# Interface edits in a minibinder against an aldolase/adducin domain protein

The target is a class II aldolase/adducin N-terminal domain-containing protein from Thermoplasmatales.

Target sequence: MLYEKERNIVLNACREMLKSNLTVGSWGNISLRTEDGNVVITPSGTNYSKSLPEDMVITDIEGTIIDGKMKPSSERLMHYKIYKNRHDVMAIVHTHSIYSSVLSVTDDRIPPITEDTAMLLGDGVNVSKYALTGTIELADYVVEGLGSNNATIMKNHGAVSVGTDMERAIVTSQVLEKSASIFITAKMLGRVNILPPEDVAKLRGLSENYLKQWKNWK

Starting binder sequence: SEEERERLLYALARANGRISQARGPRDVDRIIEIVRKAAEELARYSPEAAESLLSKGEKYEESGGDSEELKQEVLKALRSIIREVLSQ

Backbone model:
């Protein structure tokens, strides 16, 4: 099977996304950039809990199908645009998680509220401009909202998280959802304490050690 | 055979991905080697397509790897061939 290892990485990430309650059914999508510069992406309209490695689709970065029987995700243009803009990104996780979705309809950003927010998401997470799903316009807005960061919330839609590998992309997506939940709850209590920029900078420098500790916990 | 078809698709996919990642003239020797290797596998399937691919690769090499347009011609040829092999 062509790219069997990479197909399994994407499939296992889909199962983790469902297990972590980061999406419902077939909503959301995941991709991995291969070492040779191709893309492994989730298929369109498939129940990820029942998916098999052969259901994943191999494309080039322009969307030409190289291998796979299924239609690639309808949101694939967003994935390709991110990979073209960010050479360091090797994995992308797009979610429809509840707390990020609340912020997608209420706020313009998440500030740096906890140490793991600062470690993985730096100075905070932007909410990108709205555009219709599957369009080039949405892909452009997501790239803008993401910037050099590891995540963005997508206005009226969901969220995207990226990483230098799939583990980092998934952990970033989980920390994003946790950060969103905390921020919403703190606002409801009437007060949000934000980390000073100096401490955010120090915490960003510690992120590599945090990821190693997270692997051991799993 | 299906094994030969899969081997060809893998060779073409690797060539497409690695050439797409090339960042400048210093990669030209590596790209041409990738093109030649892919053309060797392709020649068993279509000698004419293999010759066309090699010709485009040689033009790119003659530019010193400094022509994005010639790189895109190589990539377009690879994508077209992948499409044809998939339709078999």
């Amino acid at each position: 099977m062509l790219y069997e290892k990479e197909r399994n990485i994407v499939l296992n990430a889909c199962r983790e996304m469902l297990k972590s309650n980061l999406t419902v059914g077939s909503w959301g999508n995941i991709s991995l950039r291969t070492e040779d510069g191709n893309v492994v992406i989730t298929p369109s309209g498939t129940n990820y809990s029942k998916s098999l490695p052969e259901d994943m689709v191999i494309t080039d970065i322009e969307g030409t199908i190289i291998d796979g029987k299924m239609k690639p995700s309808s949101e694939r243009l967003m994935h390709y645009k991110i990979y073209k803009n960010r050479h360091d990104v090797m994995a992308i996780v797009h979610t429809h998680s509840i707390y990020s979705s609340v912020l997608s309809v209420t706020d313009d950003r998440i500030p740096p509220i906890t140490e793991d927010t600062a470690m993985l998401l730096g100075d905070g997470v932007n909410v990108s401009k709205y555009a219709l799903t599957g369009t080039i316009e949405l892909a452009d807005y997501v790239v803008e909202g993401l910037g050099s960061n590891n995540a963005t919330i997508m206005k009226n839609h969901g969220a995207v998280s990226v990483g230098t590998d799939m583990e980092r992309a998934i952990v970033t997506s989980q920390v994003l959802e946790k950060s969103a939940s905390i921020f919403i709850t703190a606002k409801m209590l009437g007060r949000v304490n934000i980390l000073p920029p100096e401490d955010v900078a120090k915490l960003r420098g510690l992120s590599e050690n945090y990821l190693k500790q997270w692997k051991n916990w799993k | 055979s299906e094994e030969e078809r899969e081997r060809l698709l893998y060779a073409l996919a690797r060539a497409n991905g690695r050439i797409s990642q090339a960042r400048g003239p210093r990669d030209v020797d590596r790209i041409i080697e990738i093109v030649r290797k892919a053309a060797e596998e392709l020649a068993r399937y279509s000698p004419e397509a293999a010759e066309s691919l090699l010709s485009k690769g040689e033009k790119y090499e003659e530019s010193g790897g400094d022509s994005e347009e010639l790189k895109q011609e190589v990539l377009k040829a690879l994508r077209s061939i992948i499409r044809e092999v998939l339709s078999q």

All structures and binding outcomes described here are computed predictions, and none has been measured.

## Helices 1 and 4

The first variant combines Gln21→Tyr in binder helix 1 with Arg79→Asn in helix 4. The original residues rest against target Gly37 and Thr64, respectively. The variant ranks lower than the starting design, which remains the incumbent. No reliable binding geometry emerges; the ring may be too bulky beside target Gly37, or asparagine too short to reach Thr64.

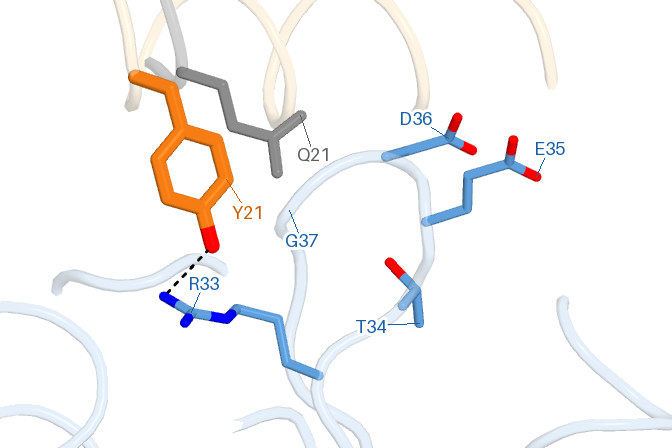
Gln21→Tyr near target Arg33 to Gly37, with the old side chain gray, the new one orange and target residues blue. Each close-up shows one of several predicted models, with close polar atoms joined by dashes; the description keeps to bonds found in a majority of the models.

Tyr10→Met, Arg14→Lys and Leu86→Lys alter residues that lie against target Leu2 and Tyr3, Asp36, and Ile66, respectively. Together they are predicted to strengthen binding and are carried forward. Met10 and Lys14 keep their predecessors' partners, while Lys86 forms a salt bridge with target Asp67 and a hydrogen bond to the Ile66 backbone. These polar contacts plausibly outweigh the loss of binder Ile82's packing on target Ile66.

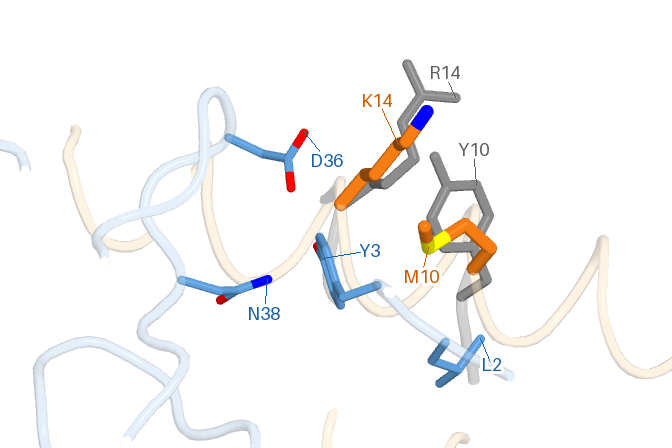
Tyr10→Met and Arg14→Lys with target Leu2, Tyr3, Asp36 and Asn38.

Arg44→Pro in helix 2 and Leu75→Lys in helix 4 replace residues with no consistent target contact. The pair ranks higher and becomes the incumbent. Pro44 stays out of the interface, but Lys75 forms a salt bridge with target Asp60. That charge pairing is the likelier cause, although the edits are not separated.

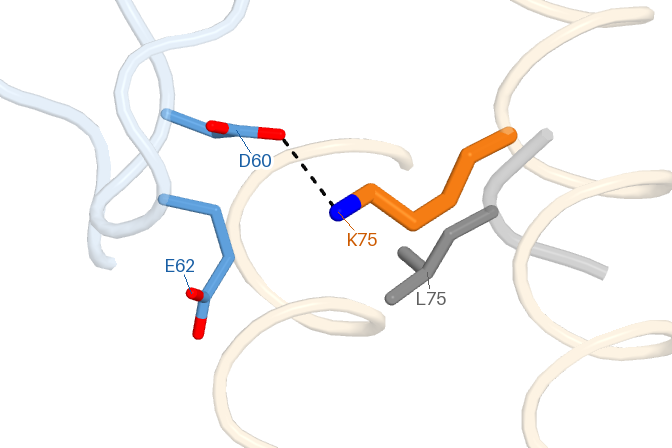
Leu75→Lys with target Asp60 and Glu62.

Lys86→Leu restores the starting residue in place of the lysine paired with target Asp67. Predicted binding weakens, so the lysine stays. Leucine only grazes target Ile66 and Asp67 and cannot complement a carboxylate. This single edit supports a contribution from Lys86 to the earlier gain.

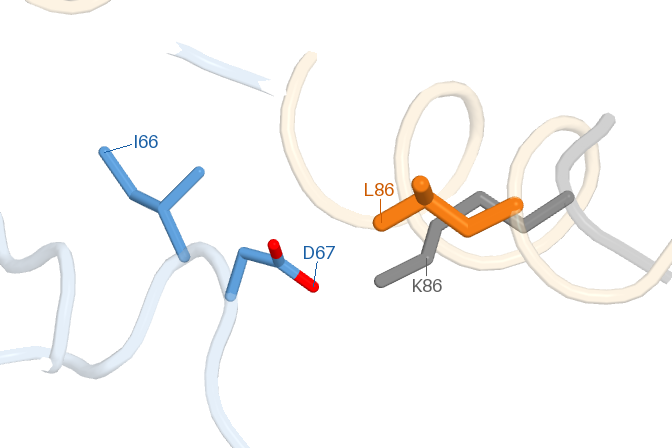
Lys86→Leu with target Ile66 and Asp67.

## Helix 1 and the target's N-terminus

The next variant carries Ala13→Ile, Lys14→Asn and Ser20→Lys. Ala13 lies against target Tyr3 and makes a backbone hydrogen bond to Asn38, Lys14 packs against target Asp36, and Ser20 brushes target Asp60 and Ile61. The variant ranks far lower and is discarded, with no dependable placement on the target. A branched side chain may hold the helix away from target Asn38, and asparagine removes a positive charge beside Asp36.

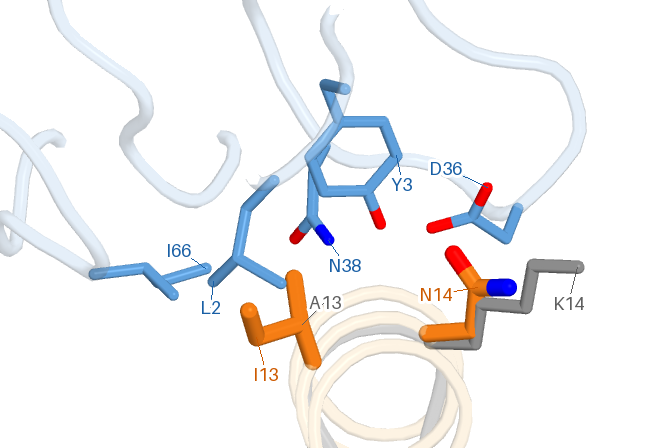
Ala13→Ile and Lys14→Asn, overlaid on the incumbent's pose, with target Leu2, Tyr3, Asp36, Asn38 and Ile66.

Ala13→Leu is combined with Asn16→Thr and Gln21→Phe. Ala13 contacts target Tyr3 and Asn38, Asn16 lightly touches target Asn38, Asp60 and Ile66, and Gln21 covers target Gly37. Binding is predicted to weaken sharply, and the incumbent stands. The modelled complex is uncertain, so crowding at position 13 or 21 is only a possible explanation.

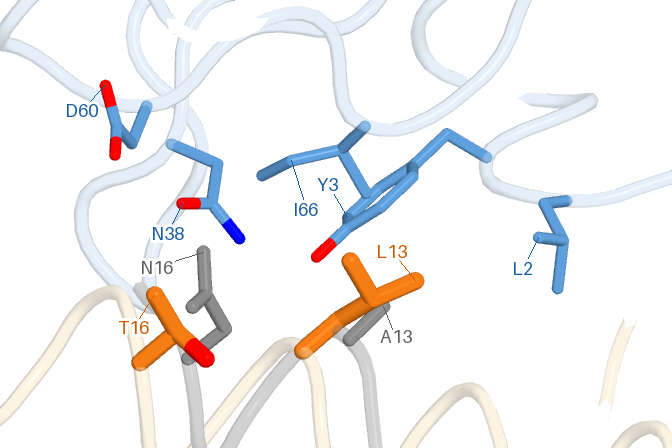
Ala13→Leu and Asn16→Thr with target Leu2, Tyr3, Asn38, Asp60 and Ile66.

Leu9→Pro changes a helix 1 residue in marginal contact with target Leu2. It ranks higher and is kept. Pro9 packs against target Leu2, and binder Glu2 gains a hydrogen bond to the backbone of target Met1. Proline usually disrupts helices, but here it may shift the start of helix 1 into a closer fit with the target's N-terminus.

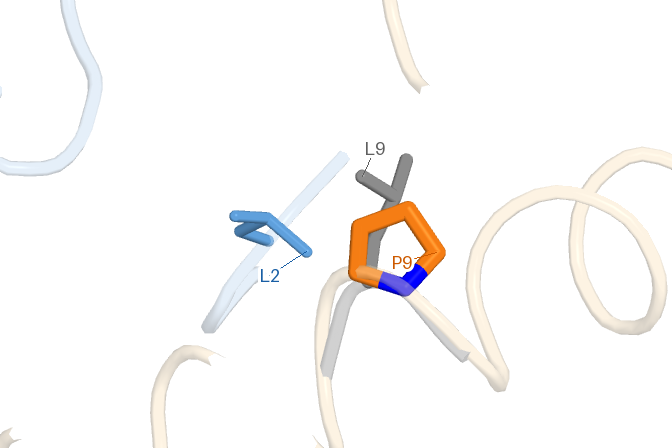
Leu9→Pro with target Leu2.

Pro9→Leu, Met10→Arg, Arg18→Lys and Ser20→Leu are tested together. Pro9 packs against target Leu2, and Met10 against both Leu2 and Tyr3. Arg18 lies along target Asp36, with a hydrogen bond between their backbones, while Ser20 skims target Asp60 and Ile61. The combination ranks lower and is dropped.

Lys18 keeps the Asp36 contacts and adds a hydrogen bond to the target Glu35 backbone, and Leu20 packs against target Asp60 and Glu62. Binder Arg23 and Lys75 gain polar contacts with target His87 and Glu62, respectively. However, Leu9 hardly reaches target Leu2, Arg10 loses target Tyr3, and the hydrogen bonds from binder Glu2 to target Met1 and from the binder Gly17 backbone to target Asn38 disappear. The poorer seating of helix 1 appears to outweigh the additions.

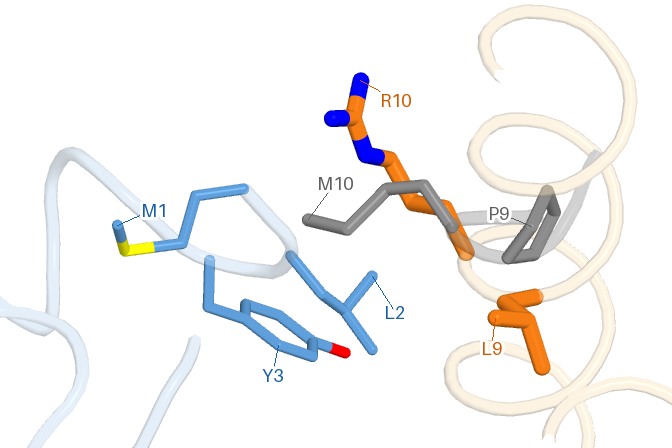
Met10→Arg and Pro9→Leu with target Met1, Leu2 and Tyr3.

Met10→Trp alone replaces the side chain resting on target Leu2 and Tyr3. The predicted loss of binding is large, and Met10 is retained. The variant has no well-defined docked position. Since the starting tyrosine fits here, the difficulty is probably the size and shape of tryptophan's fused rings rather than aromaticity itself.

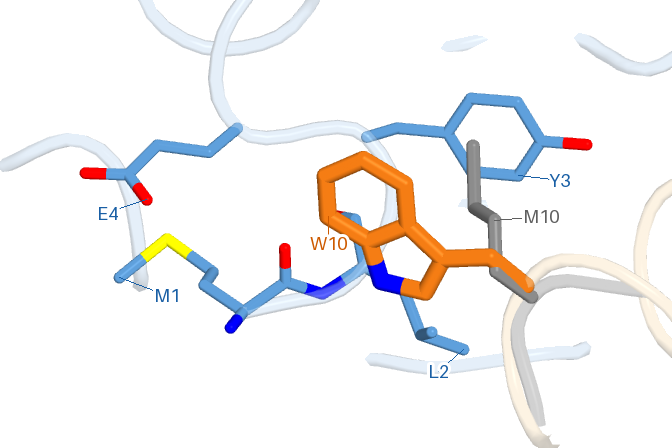
Met10→Trp, overlaid on the incumbent's pose, with target Met1, Leu2, Tyr3 and Glu4.

Glu6→Lys, Ala13→Leu and Arg23→Phe follow. Glu6 packs against target Met1, Ala13 meets target Tyr3 and Asn38, and the loop residue Arg23 grazes target Lys84 and His87. This variant ranks far below the incumbent and is set aside, without a trustworthy pose. The recurrence of a larger residue at position 13 suggests crowding there, though the other edits could contribute.

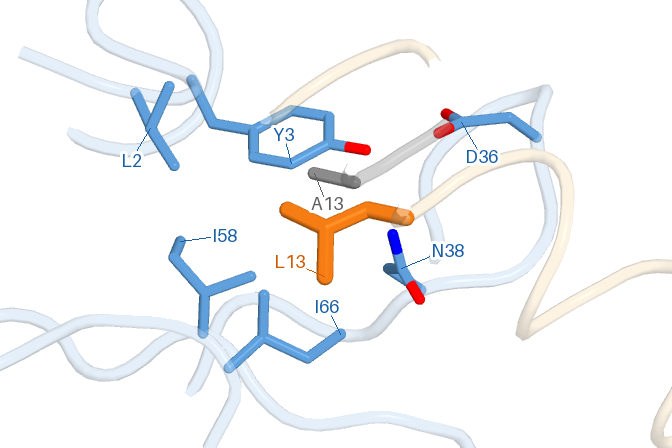
Ala13→Leu, overlaid on the incumbent's pose, with target Leu2, Tyr3, Asp36, Asn38, Ile58 and Ile66.

## The surface around target Gly37 and Asp60

Ala13→Arg, Lys14→Glu and Ser20→Asp put charges at the positions facing target Tyr3 and Asn38, Asp36, and Asp60 and Ile61, respectively. They are predicted to weaken binding greatly and are not kept. No convincing complex is obtained. Arginine may not fit the space alanine occupies, and the new carboxylates could repel target Asp36 and Asp60.

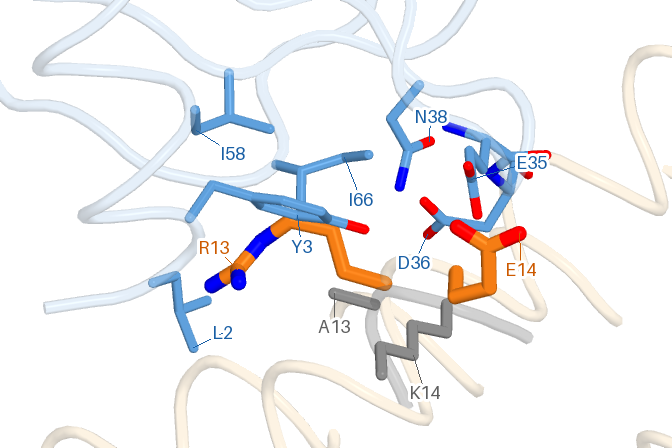
Ala13→Arg and Lys14→Glu, overlaid on the incumbent's pose, with target Leu2, Tyr3, Glu35, Asp36, Asn38, Ile58 and Ile66.

Glu6→Ala, Gln21→Glu and Arg79→Trp change the residues packed against target Met1, Gly37 and Thr64, respectively. The result ranks much lower, leaving the incumbent in place. With the binder's position unresolved, the cause is unclear, but adding a negative charge and removing a positive one probably suits this acidic surface poorly.

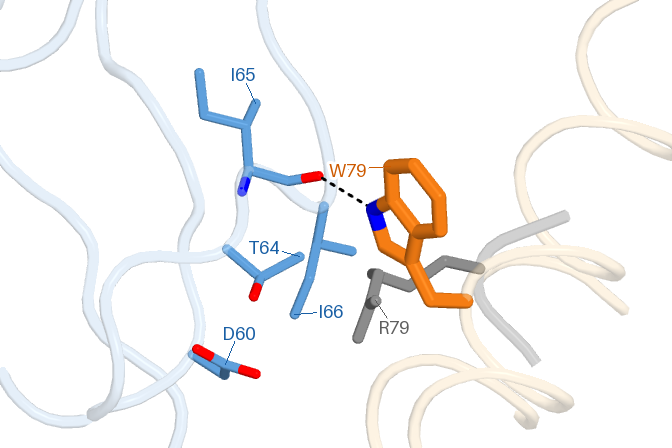
Arg79→Trp with target Asp60, Thr64, Ile65 and Ile66.

Another variant contains Asn16→Met, Gln21→Val and Arg23→His. Asn16 only brushes target Asn38, Asp60 and Ile66, Gln21 lies on target Gly37, and Arg23 makes glancing contact with target Lys84 and His87. Predicted binding strengthens, and all three edits pass into the incumbent. Met16 packs against target Ile66, Val21 reaches target Ile61 as well as Gly37, and His23 has no persistent partner. Binder Ser20 now packs against and hydrogen-bonds to target Asp60. Better nonpolar contact with the target's isoleucines is a plausible shared cause.

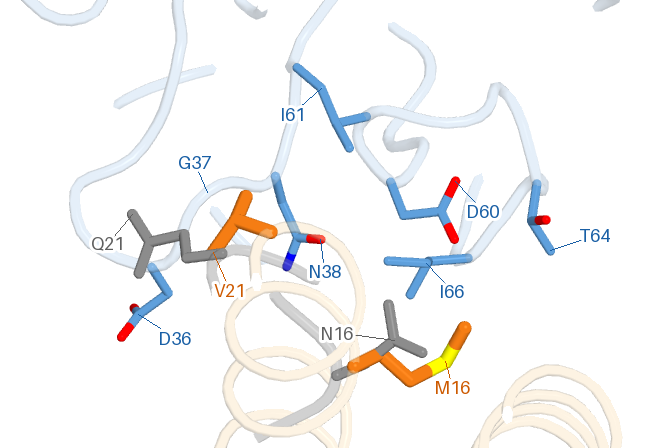
Asn16→Met and Gln21→Val with target Asp36, Gly37, Asn38, Asp60, Ile61, Thr64 and Ile66.

His23→Glu, Ala43→Arg and Gln88→Ser affect two loop positions and helix 2, none in sustained contact with the target. The ranking is essentially unchanged, and the incumbent is retained. The replacements also find no steady partner, which probably explains their lack of effect.

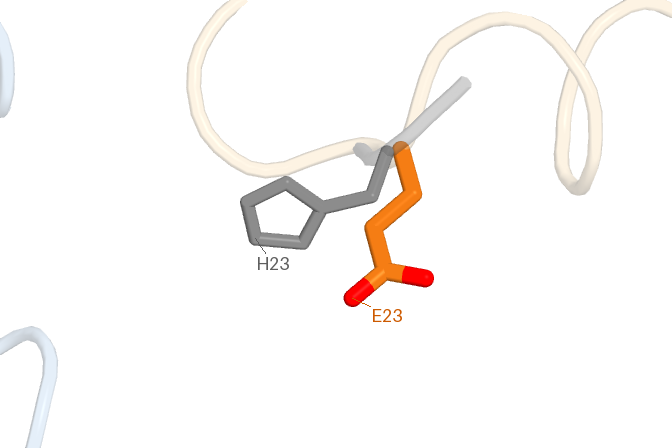
His23→Glu, with no target residue close enough to be drawn.

Gly17→Ala, Ile82→Val and Lys86→Tyr span helices 1 and 4. The Gly17 backbone hydrogen-bonds to target Asn38, Ile82 lightly touches target Leu2 and Ile66, and Lys86 packs against target Leu2 while pairing with Asp67. The variant falls far lower in rank and is rejected. Its binding geometry is uncertain. Even a methyl group at position 17 may obstruct the approach to target Asn38, and tyrosine cannot replace the lysine's salt bridge.

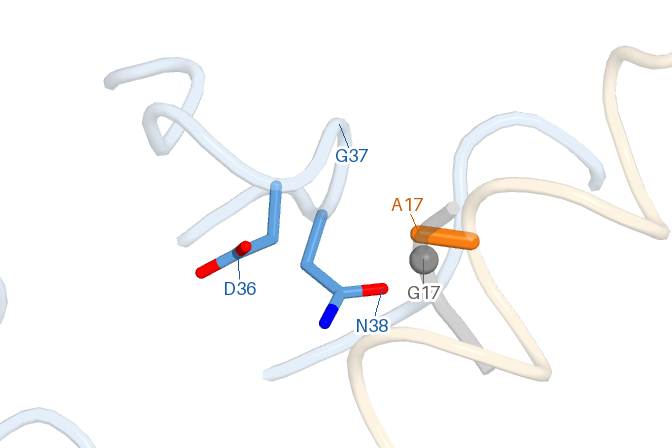
Gly17→Ala, overlaid on the incumbent's pose, with target Asp36, Gly37 and Asn38.

Glu2→Lys, Met16→His, Ser20→Ala and Asp66→Arg are made together in the binder. Glu2 hydrogen-bonds to the target Met1 backbone, Met16 packs against target Ile66, Ser20 packs against and hydrogen-bonds to target Asp60, and binder Asp66 has no regular contact. The set ranks higher and is adopted.

His16 spreads across target Asp60, Thr64 and Ile66, and Ala20 still packs against target Asp60, while Lys2 and Arg66 have no steady partners. Target Glu62 gains a hydrogen bond from binder Gln72 and a salt bridge with binder Lys75, but also lies near the like-charged binder Glu68. Binder Glu6 stops packing against target Met1. Broader contact at position 16 and a more positive binder may both help, though no edit is isolated.

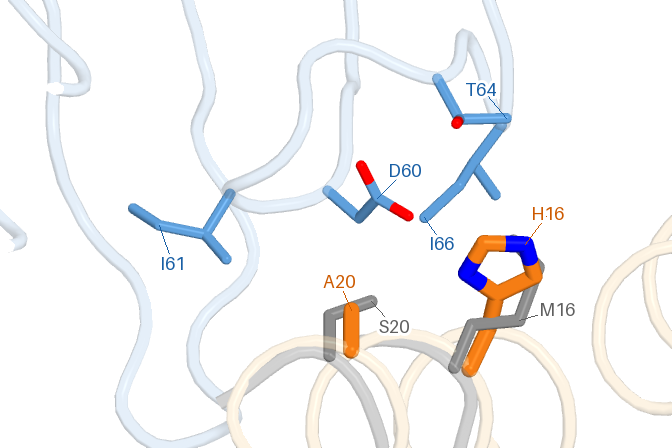
Met16→His and Ser20→Ala with target Asp60, Ile61, Thr64 and Ile66.

## What the target asks of a binder

This last variant is the best design overall. It ranks far higher than the starting design, and its interface is predicted with confidence.

Final binder sequence: SKEERERLPMALAKAHGRIAVAHGPRDVDRIIEIVRKAAEELAPYSPEAAESLLSKGEKYEESGGRSEELKQEVKKALRSIIREVKSQ

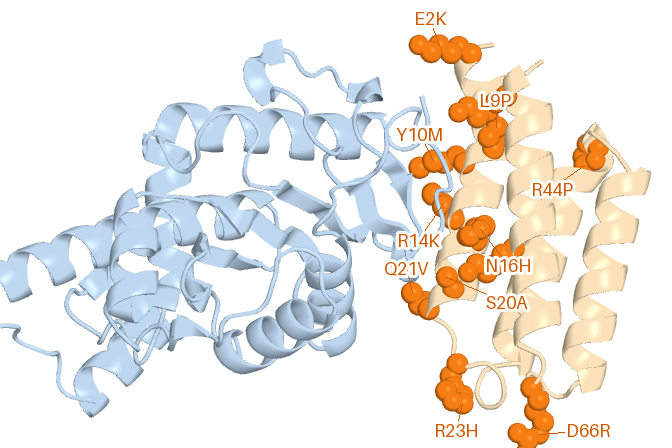
The final complex, with the target pale blue, the binder pale orange and side chains that differ from the start shown as orange spheres.

The predictions favor a helix 1 that lies close against the target, with small residues at positions 13 and 17. Binder Ala13 makes a backbone hydrogen bond to target Asn38, and Arg18 adds a backbone hydrogen bond and a salt bridge to target Asp36, beside Lys14. Every variant that enlarges Ala13 or Gly17 ranks far lower, although each also carries other edits.

Moderately sized side chains suit the nonpolar patches: binder Met10 on target Leu2 and Tyr3, Val21 on target Gly37 and Ile61, and His16 across target Asp60, Thr64 and Ile66. A small residue fits position 20. Proline is preferred to leucine at position 9, although it has no steady contact in the final complex, where binder Glu6 hydrogen-bonds to the target Met1 backbone.

On helix 4, the predictions favor positive charges facing the target's acidic loops: Lys75 for target Asp60 and Glu62, and Lys86 for target Asp67. Binder Gln72 hydrogen-bonds to target Glu62, and Arg79 packs against target Thr64.

The clearest edits to avoid are tryptophan at binder position 10 and a return to leucine at 86, each tested alone. Combined edits also argue, less directly, against aromatic residues at 21, acidic residues at 14, 20 or 21, and replacement of Arg79.